Substitutions in a helical minibinder against an LprI-like N-terminal domain protein

The target is the lysozyme inhibitor LprI-like N-terminal domain-containing protein from Gammaproteobacteria.

Target sequence: MNFMTKTTLALLATSGLAAALISPLANAAHPSFDCAKATHEAEQLICKDAELAELDQRLAELYATLMKHTPASQQGALKTEQRGWVKGRNDCWKSDDQRGCIKAEYRSRIKELKDR

Starting binder, the first baseline: MLEEIDRTFRSLVKLAAQVSPGLEARAKERYRQFQRIAAAEEPSKKEIAELIQLLTEDVERGAGSGSPKEIEAKDLIAFIAYKLWRLKRMVKN

Co-folded model of the target and the binder:
């Protein structure tokens, strides 16, 4: 019988100085998708970047509002459109400046949805 | 505008090739038609918009008969459809 060897202790050091001072609320920096399930490189970057996560929240809100006011017969086309945009955003991993690429995709799409 | 449309058509042909030989052939045909219109002394926006709409319809027809195992193909079809939607907006004003 082998005994389990363990030396790992949870070091719960209370050192959250920066979190308590600068940003009293970090809840506004969440993207609309589940970051625990984000496996794509572009999604992982969005999850780590407060500006990109905020852009994602704005886009998701615009999209949800637009879907709500879109006739049922046209909703399929809008869903396909958004799925195609997501693929283009995720292809930003191929860019020399992935962050800049993703940011530009969000800003362009937000404008497209507002002008729709 | 014509240069952006040409660049987009070239991209669409490459994407269509990854979907199927049939969609690739249709995209190549539409691209050749665009090239002829763009070479005219006064290229017609109406004719360009009609080409874009025809290819849009070809893509939608293929998307409606998709295989359940072809998730990557569905993403590519959606991406093609999105690029065509953007082209339609650009040509319309």
């Amino acid at each position: 019988m082998n005994f389990m060897t363990k030396t790992t202790l949870a070091l719960l050091a209370t050192s959250g100085l920066a979190a308590a001072l600068i940003s009293p609320l970090a809840n506004a920096a969440h993207p609309s998708f589940d970051c625990a399930k984000a496996t794509h490189e572009a999604e992982q970057l969005i999850c780590k970047d407060a500006e990109l996560a905020e852009l994602d929240q704005r886009l998701a809100e615009l999209y949800a509002t637009l879907m709500k006011h879109t006739p049922a017969s046209q909703q399929g086309a809008l869903k396909t459109e958004q799925r195609g945009w997501v693929k283009g955003r995720n292809d930003c991993w191929k860019s020399d400046d992935q962050r800049g690429c993703i940011k530009a995709e969000y800003r362009s799409r937000i404008k497209e949805l507002k002008d729709r | 505008m014509l240069e952006e449309i040409d660049r987009t058509f070239r991209s669409l042909v490459k994407l269509a090739a990854q979907v199927s030989p049939g969609l690739e052939a249709r995209a190549k045909e539409r691209y050749r038609q665009f090239q002829r219109i763009a070479a005219a002394e006064e290229p017609s926006k109406k004719e360009i918009a009609e080409l874009i709409q025809l290819l849009t319809e070809d893509v939608e027809r293929g998307a409606g008969s998709g295989s359940p195992k072809e998730i990557e193909a569905k993403d590519l079809i959606a991406f093609i459809a999105y690029k065509l939607w953007r082209l339609k907006r650009m040509v319309k004003n």

Both the structures of the complexes and the judgments of binding drawn from them are computed, not measured.

Round 1. Following A78->S, this binder is predicted to bind the target far more weakly, and the baseline is unchanged. Position 78 lies on the binder's fourth helix, where the alanine packs against R83 of the target. With serine there, the model no longer settles on a dependable arrangement of the two proteins, so the serine's own contacts cannot be read. The substitution puts a polar hydroxyl where a small nonpolar group was, which may suit this spot poorly, but the old contact alone does not explain so large a drop.

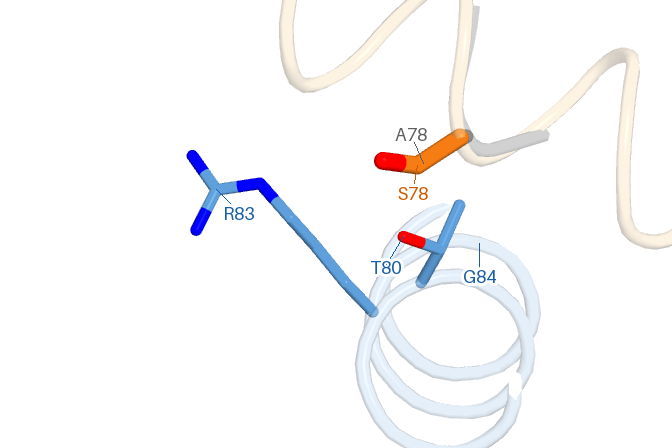
Close-up of A78->S, with the old side chain in gray, the new one in orange and target residues T80, R83 and G84 in blue. In every panel, a dashed line is a polar contact in that particular model; the text follows the consensus of the predictions, so the two can differ.

Round 2. Entry note: the Y82->D variant of this binder is predicted to bind the target far less tightly than the running best, so the baseline stays. Y82, also on the fourth helix, packs on the target's G84, W85 and E112 and hydrogen-bonds to E112. The aspartate variant gives no trustworthy pose. A likely reason is that a broad aromatic ring gives way to a short, negatively charged group beside an acidic target residue.

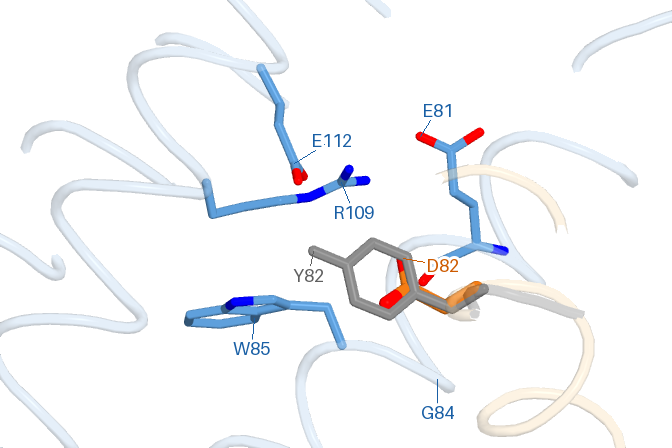
Close-up of Y82->D, the variant laid onto the earlier design's pose, with target residues E81, G84, W85, R109 and E112.

Round 3. I71->M together with L76->R likely disfavors complex formation, by a large margin in the prediction, and neither substitution is kept. Both positions are on the fourth helix. I71 makes only slight contact with the target's R83, whereas L76 packs on the target's K87. No reliable interface is modelled for the pair. The arginine replaces a nonpolar side chain with a charged one, which may cost the packing on K87, but the two changes were made together and their effects cannot be separated.

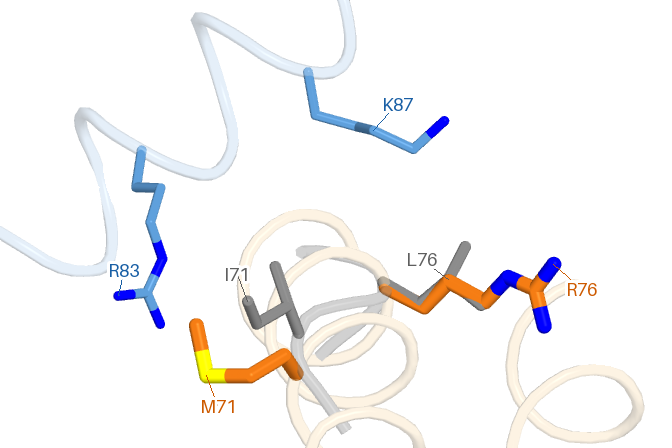
Close-up of I71->M and L76->R, with target residues R83 and K87.

Round 4. Predicted affinity of the binder for the target following L76->D and W85->A, with the running best as reference, decreases greatly. The baseline is retained. On the fourth helix, L76 packs on the target's K87, while W85 packs on the target's E81 and E112 and hydrogen-bonds to E81. The double variant has no well-defined predicted interface. Between them the substitutions remove two nonpolar surfaces, a plausible cause of the loss. Aspartate has the opposite charge to K87, yet any attraction there does not rescue the pair.

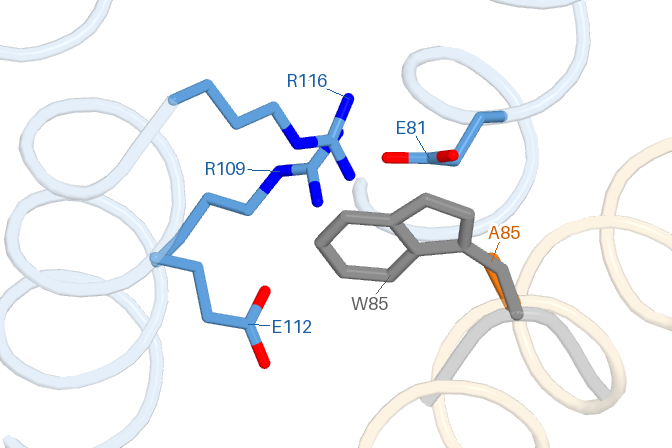
Close-up of W85->A, with target residues E81, R109, E112 and R116.

Round 5. Following I71->F and A78->K, this binder is predicted to bind the target far more weakly, and the baseline again stands. I71 lies at the edge of the contact with the target's R83, and A78 packs on that same arginine. The model does not place the variant with confidence. Lysine brings a long, positively charged side chain to a position facing a positively charged target residue, so repulsion may contribute. How much the phenylalanine adds is unknown.

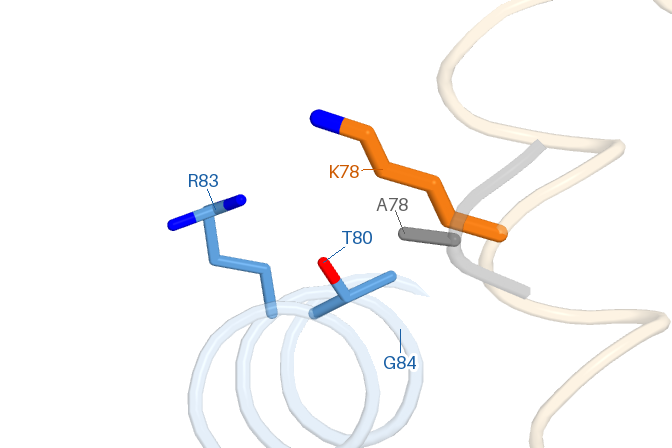
Close-up of A78->K, with target residues T80, R83 and G84.

Round 6. Entry note: the variant of this binder carrying R86->Q and K92->E is predicted to bind the target more tightly than the running best, and it becomes the new baseline. R86, on the fourth helix, forms a salt bridge with the target's E112; glutamine replaces this with a hydrogen bond to the same residue. K92, in the loop near the binder's end, has no lasting target contact before or after. Elsewhere, the binder's Y82 now also packs on the target's E81, and R89 packs on E112 and hydrogen-bonds to its backbone. An uncharged polar group appears sufficient at position 86, though the gain cannot be assigned to either substitution.

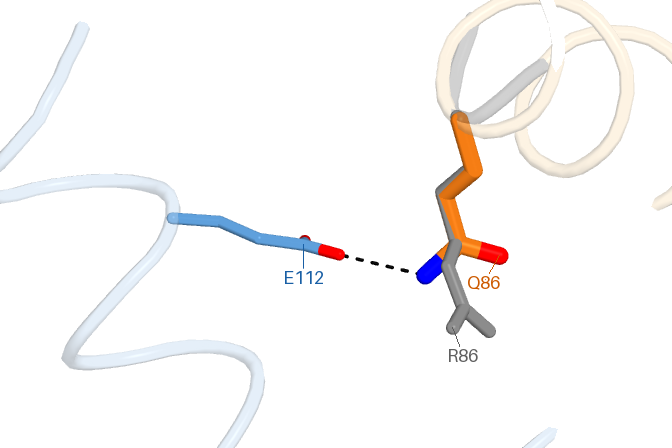
Close-up of R86->Q, with target residue E112.

Round 7. W85->N likely disfavors complex formation, with a large predicted loss, so the baseline does not change. In the baseline, W85 packs on the target's E81 and E112 and hydrogen-bonds to E81. With asparagine the predicted pose is no longer dependable. Asparagine can still form hydrogen bonds but is much smaller and not aromatic, which suggests that the tryptophan's broad surface matters here. This substitution was made alone, so the effect belongs to position 85.

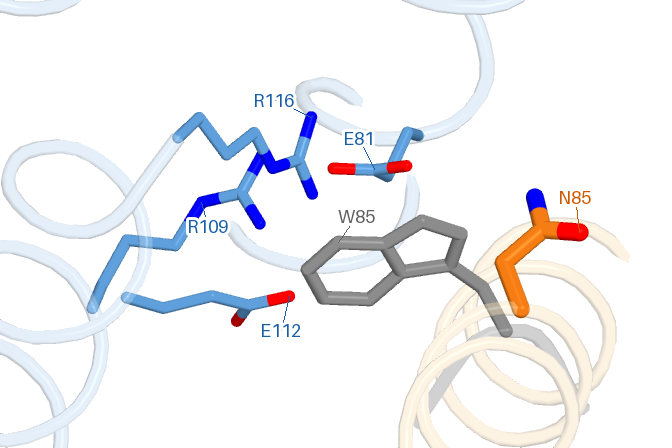
Close-up of W85->N, with target residues E81, R109, E112 and R116.

Round 8. Predicted affinity of the binder for the target following W85->Y and Q86->K, with the running best as reference, decreases, and the baseline is kept. The drop is plain but not among the largest, and this time the pose can be read. Y85 still packs on the target's E81 but loses E112, while K86 exchanges a hydrogen bond to E112 for a salt bridge. Packing of L76 on the target's K87 and of F79 on G84 also disappears, as does R89's hydrogen bond to the backbone of E112. The smaller aromatic ring may cover less of the target, but the two substitutions are not separated.

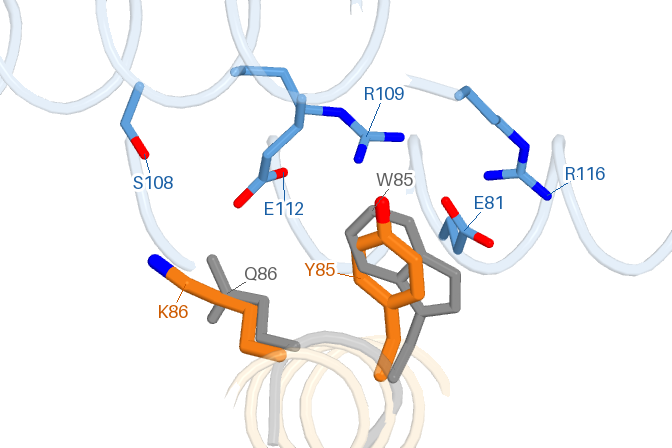
Close-up of W85->Y and Q86->K, with target residues E81, S108, R109, E112 and R116.

Round 9. Following A78->S and F79->P, this binder is predicted to bind the target far more weakly, and the baseline stays in place. A78 packs on the target's R83, and its neighbor F79 packs on G84, K87 and G88. No firm interface is predicted for the variant. Proline tends to disrupt helices and also lacks phenylalanine's aromatic surface, so it is a poor match for this helical position. The serine substitution may contribute as well, so proline's share remains unknown.

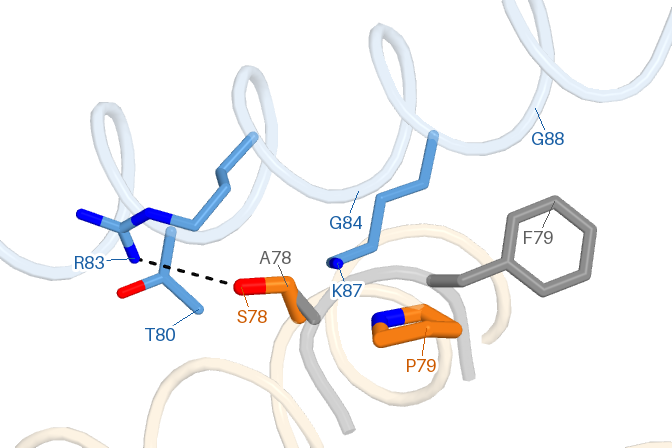
Close-up of A78->S and F79->P, with target residues T80, R83, G84, K87 and G88.

Round 10. Entry note: the Y82->D variant of this binder, now tested in the newer baseline, is predicted to bind the target far less tightly than the running best. The baseline is unchanged. Here Y82 packs on the target's E81, G84, W85 and E112 and hydrogen-bonds to E112. Aspartate again leaves the modelled pose unreliable. The same inference holds: a small acidic group replaces an aromatic one close to two acidic target residues.

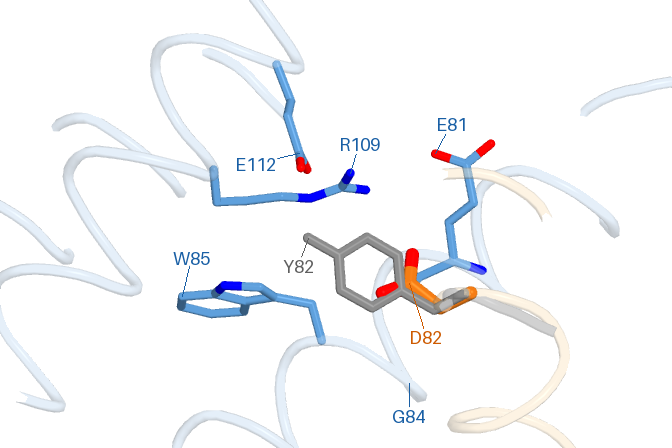
Close-up of Y82->D, the variant laid onto the earlier design's pose, with target residues E81, G84, W85, R109 and E112.

Round 11. E60->L likely favors complex formation, and the variant becomes the new baseline. Position 60 is on the binder's third helix, where the glutamate has no stable contact with the target. The leucine packs on the target's T80. A nonpolar side chain can bury surface there that a charged one would tend to keep exposed to water, which may account for the predicted gain.

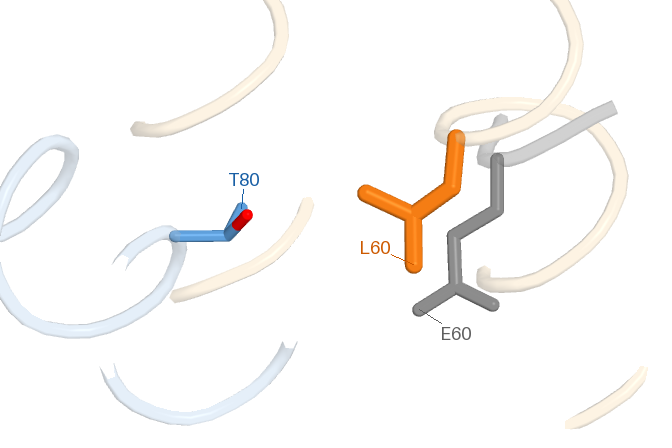
Close-up of E60->L, with target residue T80.

Round 12. Predicted affinity of the binder for the target following R30->M, with the running best as reference, increases greatly, and the substitution is carried forward. Position 30, on the second helix, touches the target neither before nor after. The changes lie elsewhere: on the third helix, T56 now packs on the target's G76 and T80, and V59 on T80, while W85 loses its hydrogen bond to E81 and R89 its packing on E112. The effect must therefore be indirect, and the contacts do not show how it arises.

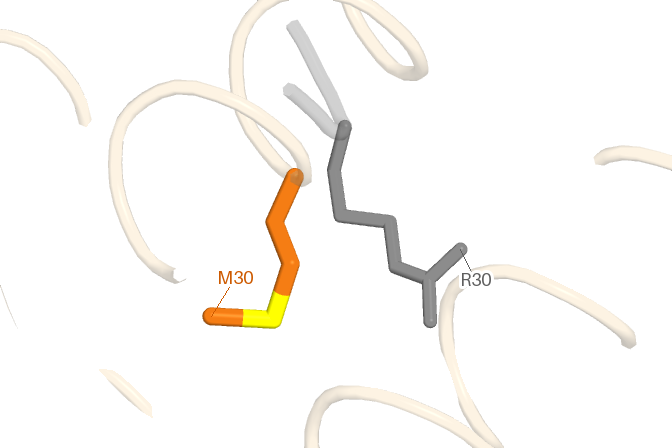
Close-up of R30->M, the old binder laid onto the new pose, with no target residue close enough to be drawn.

Round 13. Following W85->E, this binder is predicted to bind the target far more weakly, and the baseline is retained. W85 now packs on the target's E81, E112 and R116. Glutamate leaves no pose that can be relied on. It removes the large aromatic surface, as asparagine did, and also places a negative charge near two acidic target residues; the nearby R116 does not appear to compensate.

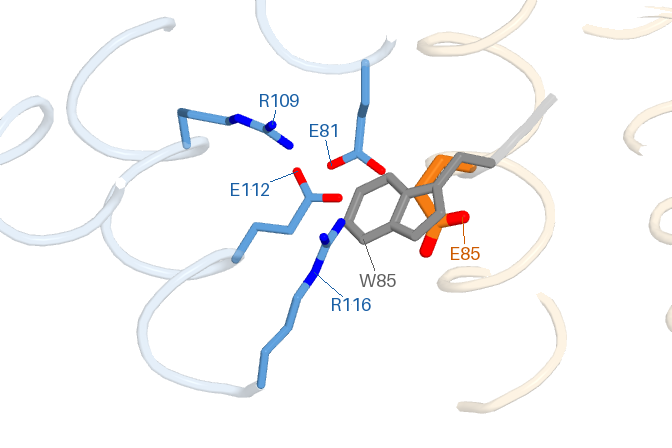
Close-up of W85->E, with target residues E81, R109, E112 and R116.

Round 14. Entry note: the F79->Y variant of this binder is predicted to bind the target about as tightly as the running best, and the baseline is not replaced. Phenylalanine and tyrosine pack on the same target residues, G84, K87 and G88. Both present an aromatic ring, which seems to be what the position uses; the added hydroxyl brings no new contact.

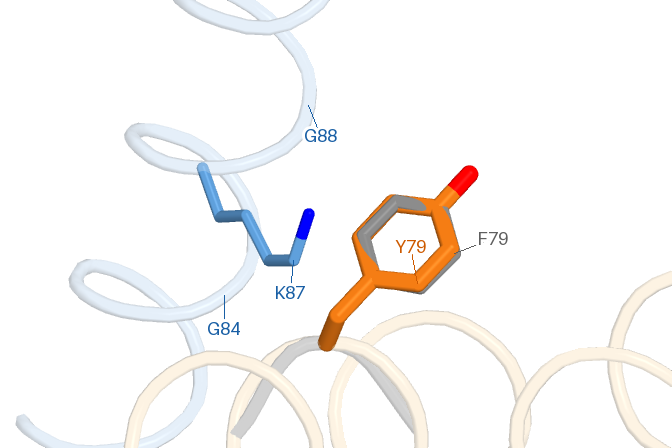
Close-up of F79->Y, with target residues G84, K87 and G88.

Round 15. L60->E likely leaves complex formation unaffected, and the baseline keeps its leucine. In the current pose L60 packs on the target's G76, whereas the glutamate only grazes it. Leucine's predicted advantage at this position thus does not reappear when the substitution is reversed in the present baseline. The other third-helix contacts, from T56 and V59, may make this one less important.

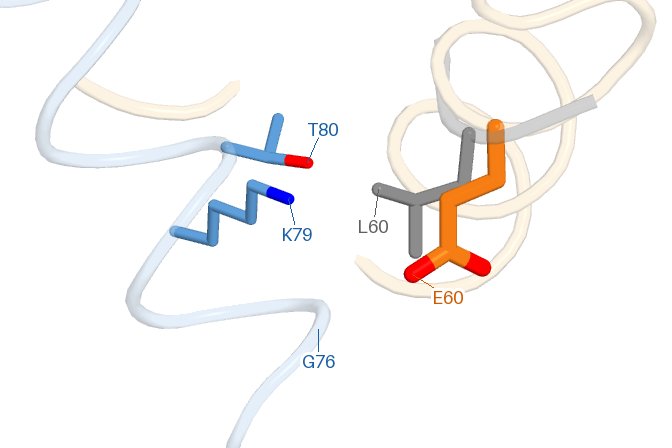
Close-up of L60->E, with target residues G76, K79 and T80.

Round 16. Predicted affinity of the binder for the target following Y82->F, with the running best as reference, is maintained, and the baseline stays. Phenylalanine keeps the packing on the target's E81, G84 and W85, gains R109, and gives up both packing on and hydrogen bonding to E112. The aromatic ring therefore appears to matter more here than the tyrosine's hydroxyl.

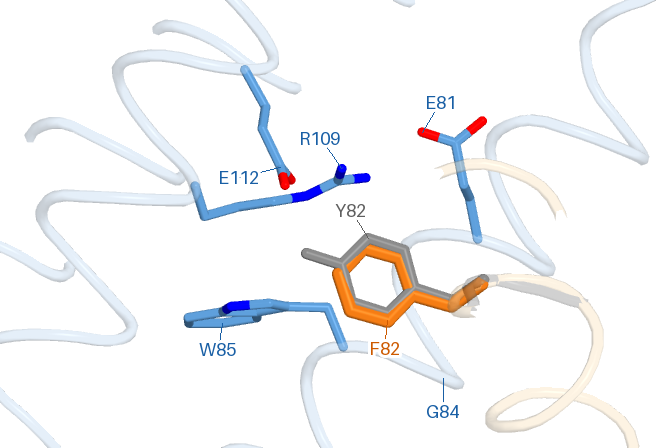
Close-up of Y82->F, with target residues E81, G84, W85, R109 and E112.

The overall best design is the baseline set in round 12. It differs from the starting binder by R30->M, E60->L, R86->Q and K92->E, and its predicted binding is far stronger.

Final binder: MLEEIDRTFRSLVKLAAQVSPGLEARAKEMYRQFQRIAAAEEPSKKEIAELIQLLTEDVLRGAGSGSPKEIEAKDLIAFIAYKLWQLKRMVEN

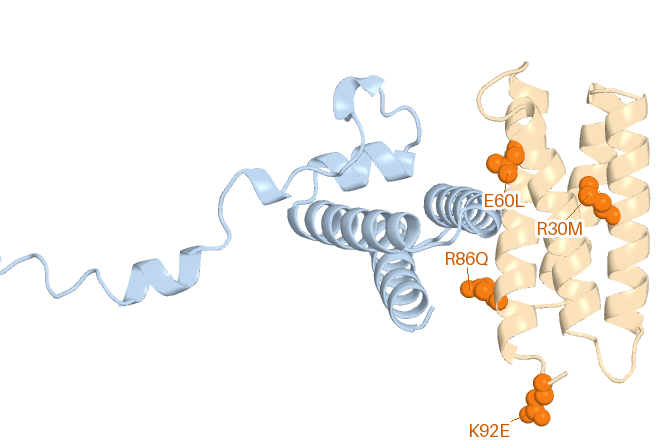
The whole final complex, with the target in pale blue, the binder in pale orange and the side chains that differ from the start shown as orange spheres.

What this target wants from a binder, as far as the predictions show, is a helix presenting aromatic and nonpolar side chains to the region around its E81, R83, G84, K87 and E112. Position 85 favors tryptophan: asparagine and glutamate each fail badly alone, and tyrosine, tested only alongside another change, is weaker. Position 82 needs an aromatic ring; tyrosine and phenylalanine are predicted to serve equally, while aspartate fails in both baselines. Position 79 likewise accepts phenylalanine or tyrosine, and proline is best avoided, though it was tried only with A78->S. Position 78 favors the small, nonpolar alanine, since even serine alone is predicted to be costly.

Other lessons are less certain. Leucine at 76 looks worth keeping, but its charged replacements were always paired with other substitutions. At 86, glutamine can stay in contact with the target's E112, although its benefit is not separated from that of K92->E. D75 forms a salt bridge with the target's R83 and was never varied. On the third helix, T56 and V59 add packing on the target's T80, while position 60 tolerates leucine or glutamate in the final context. Finally, R30->M shows that a residue far from the target can matter greatly in the predictions, so a search confined to the interface could miss useful changes.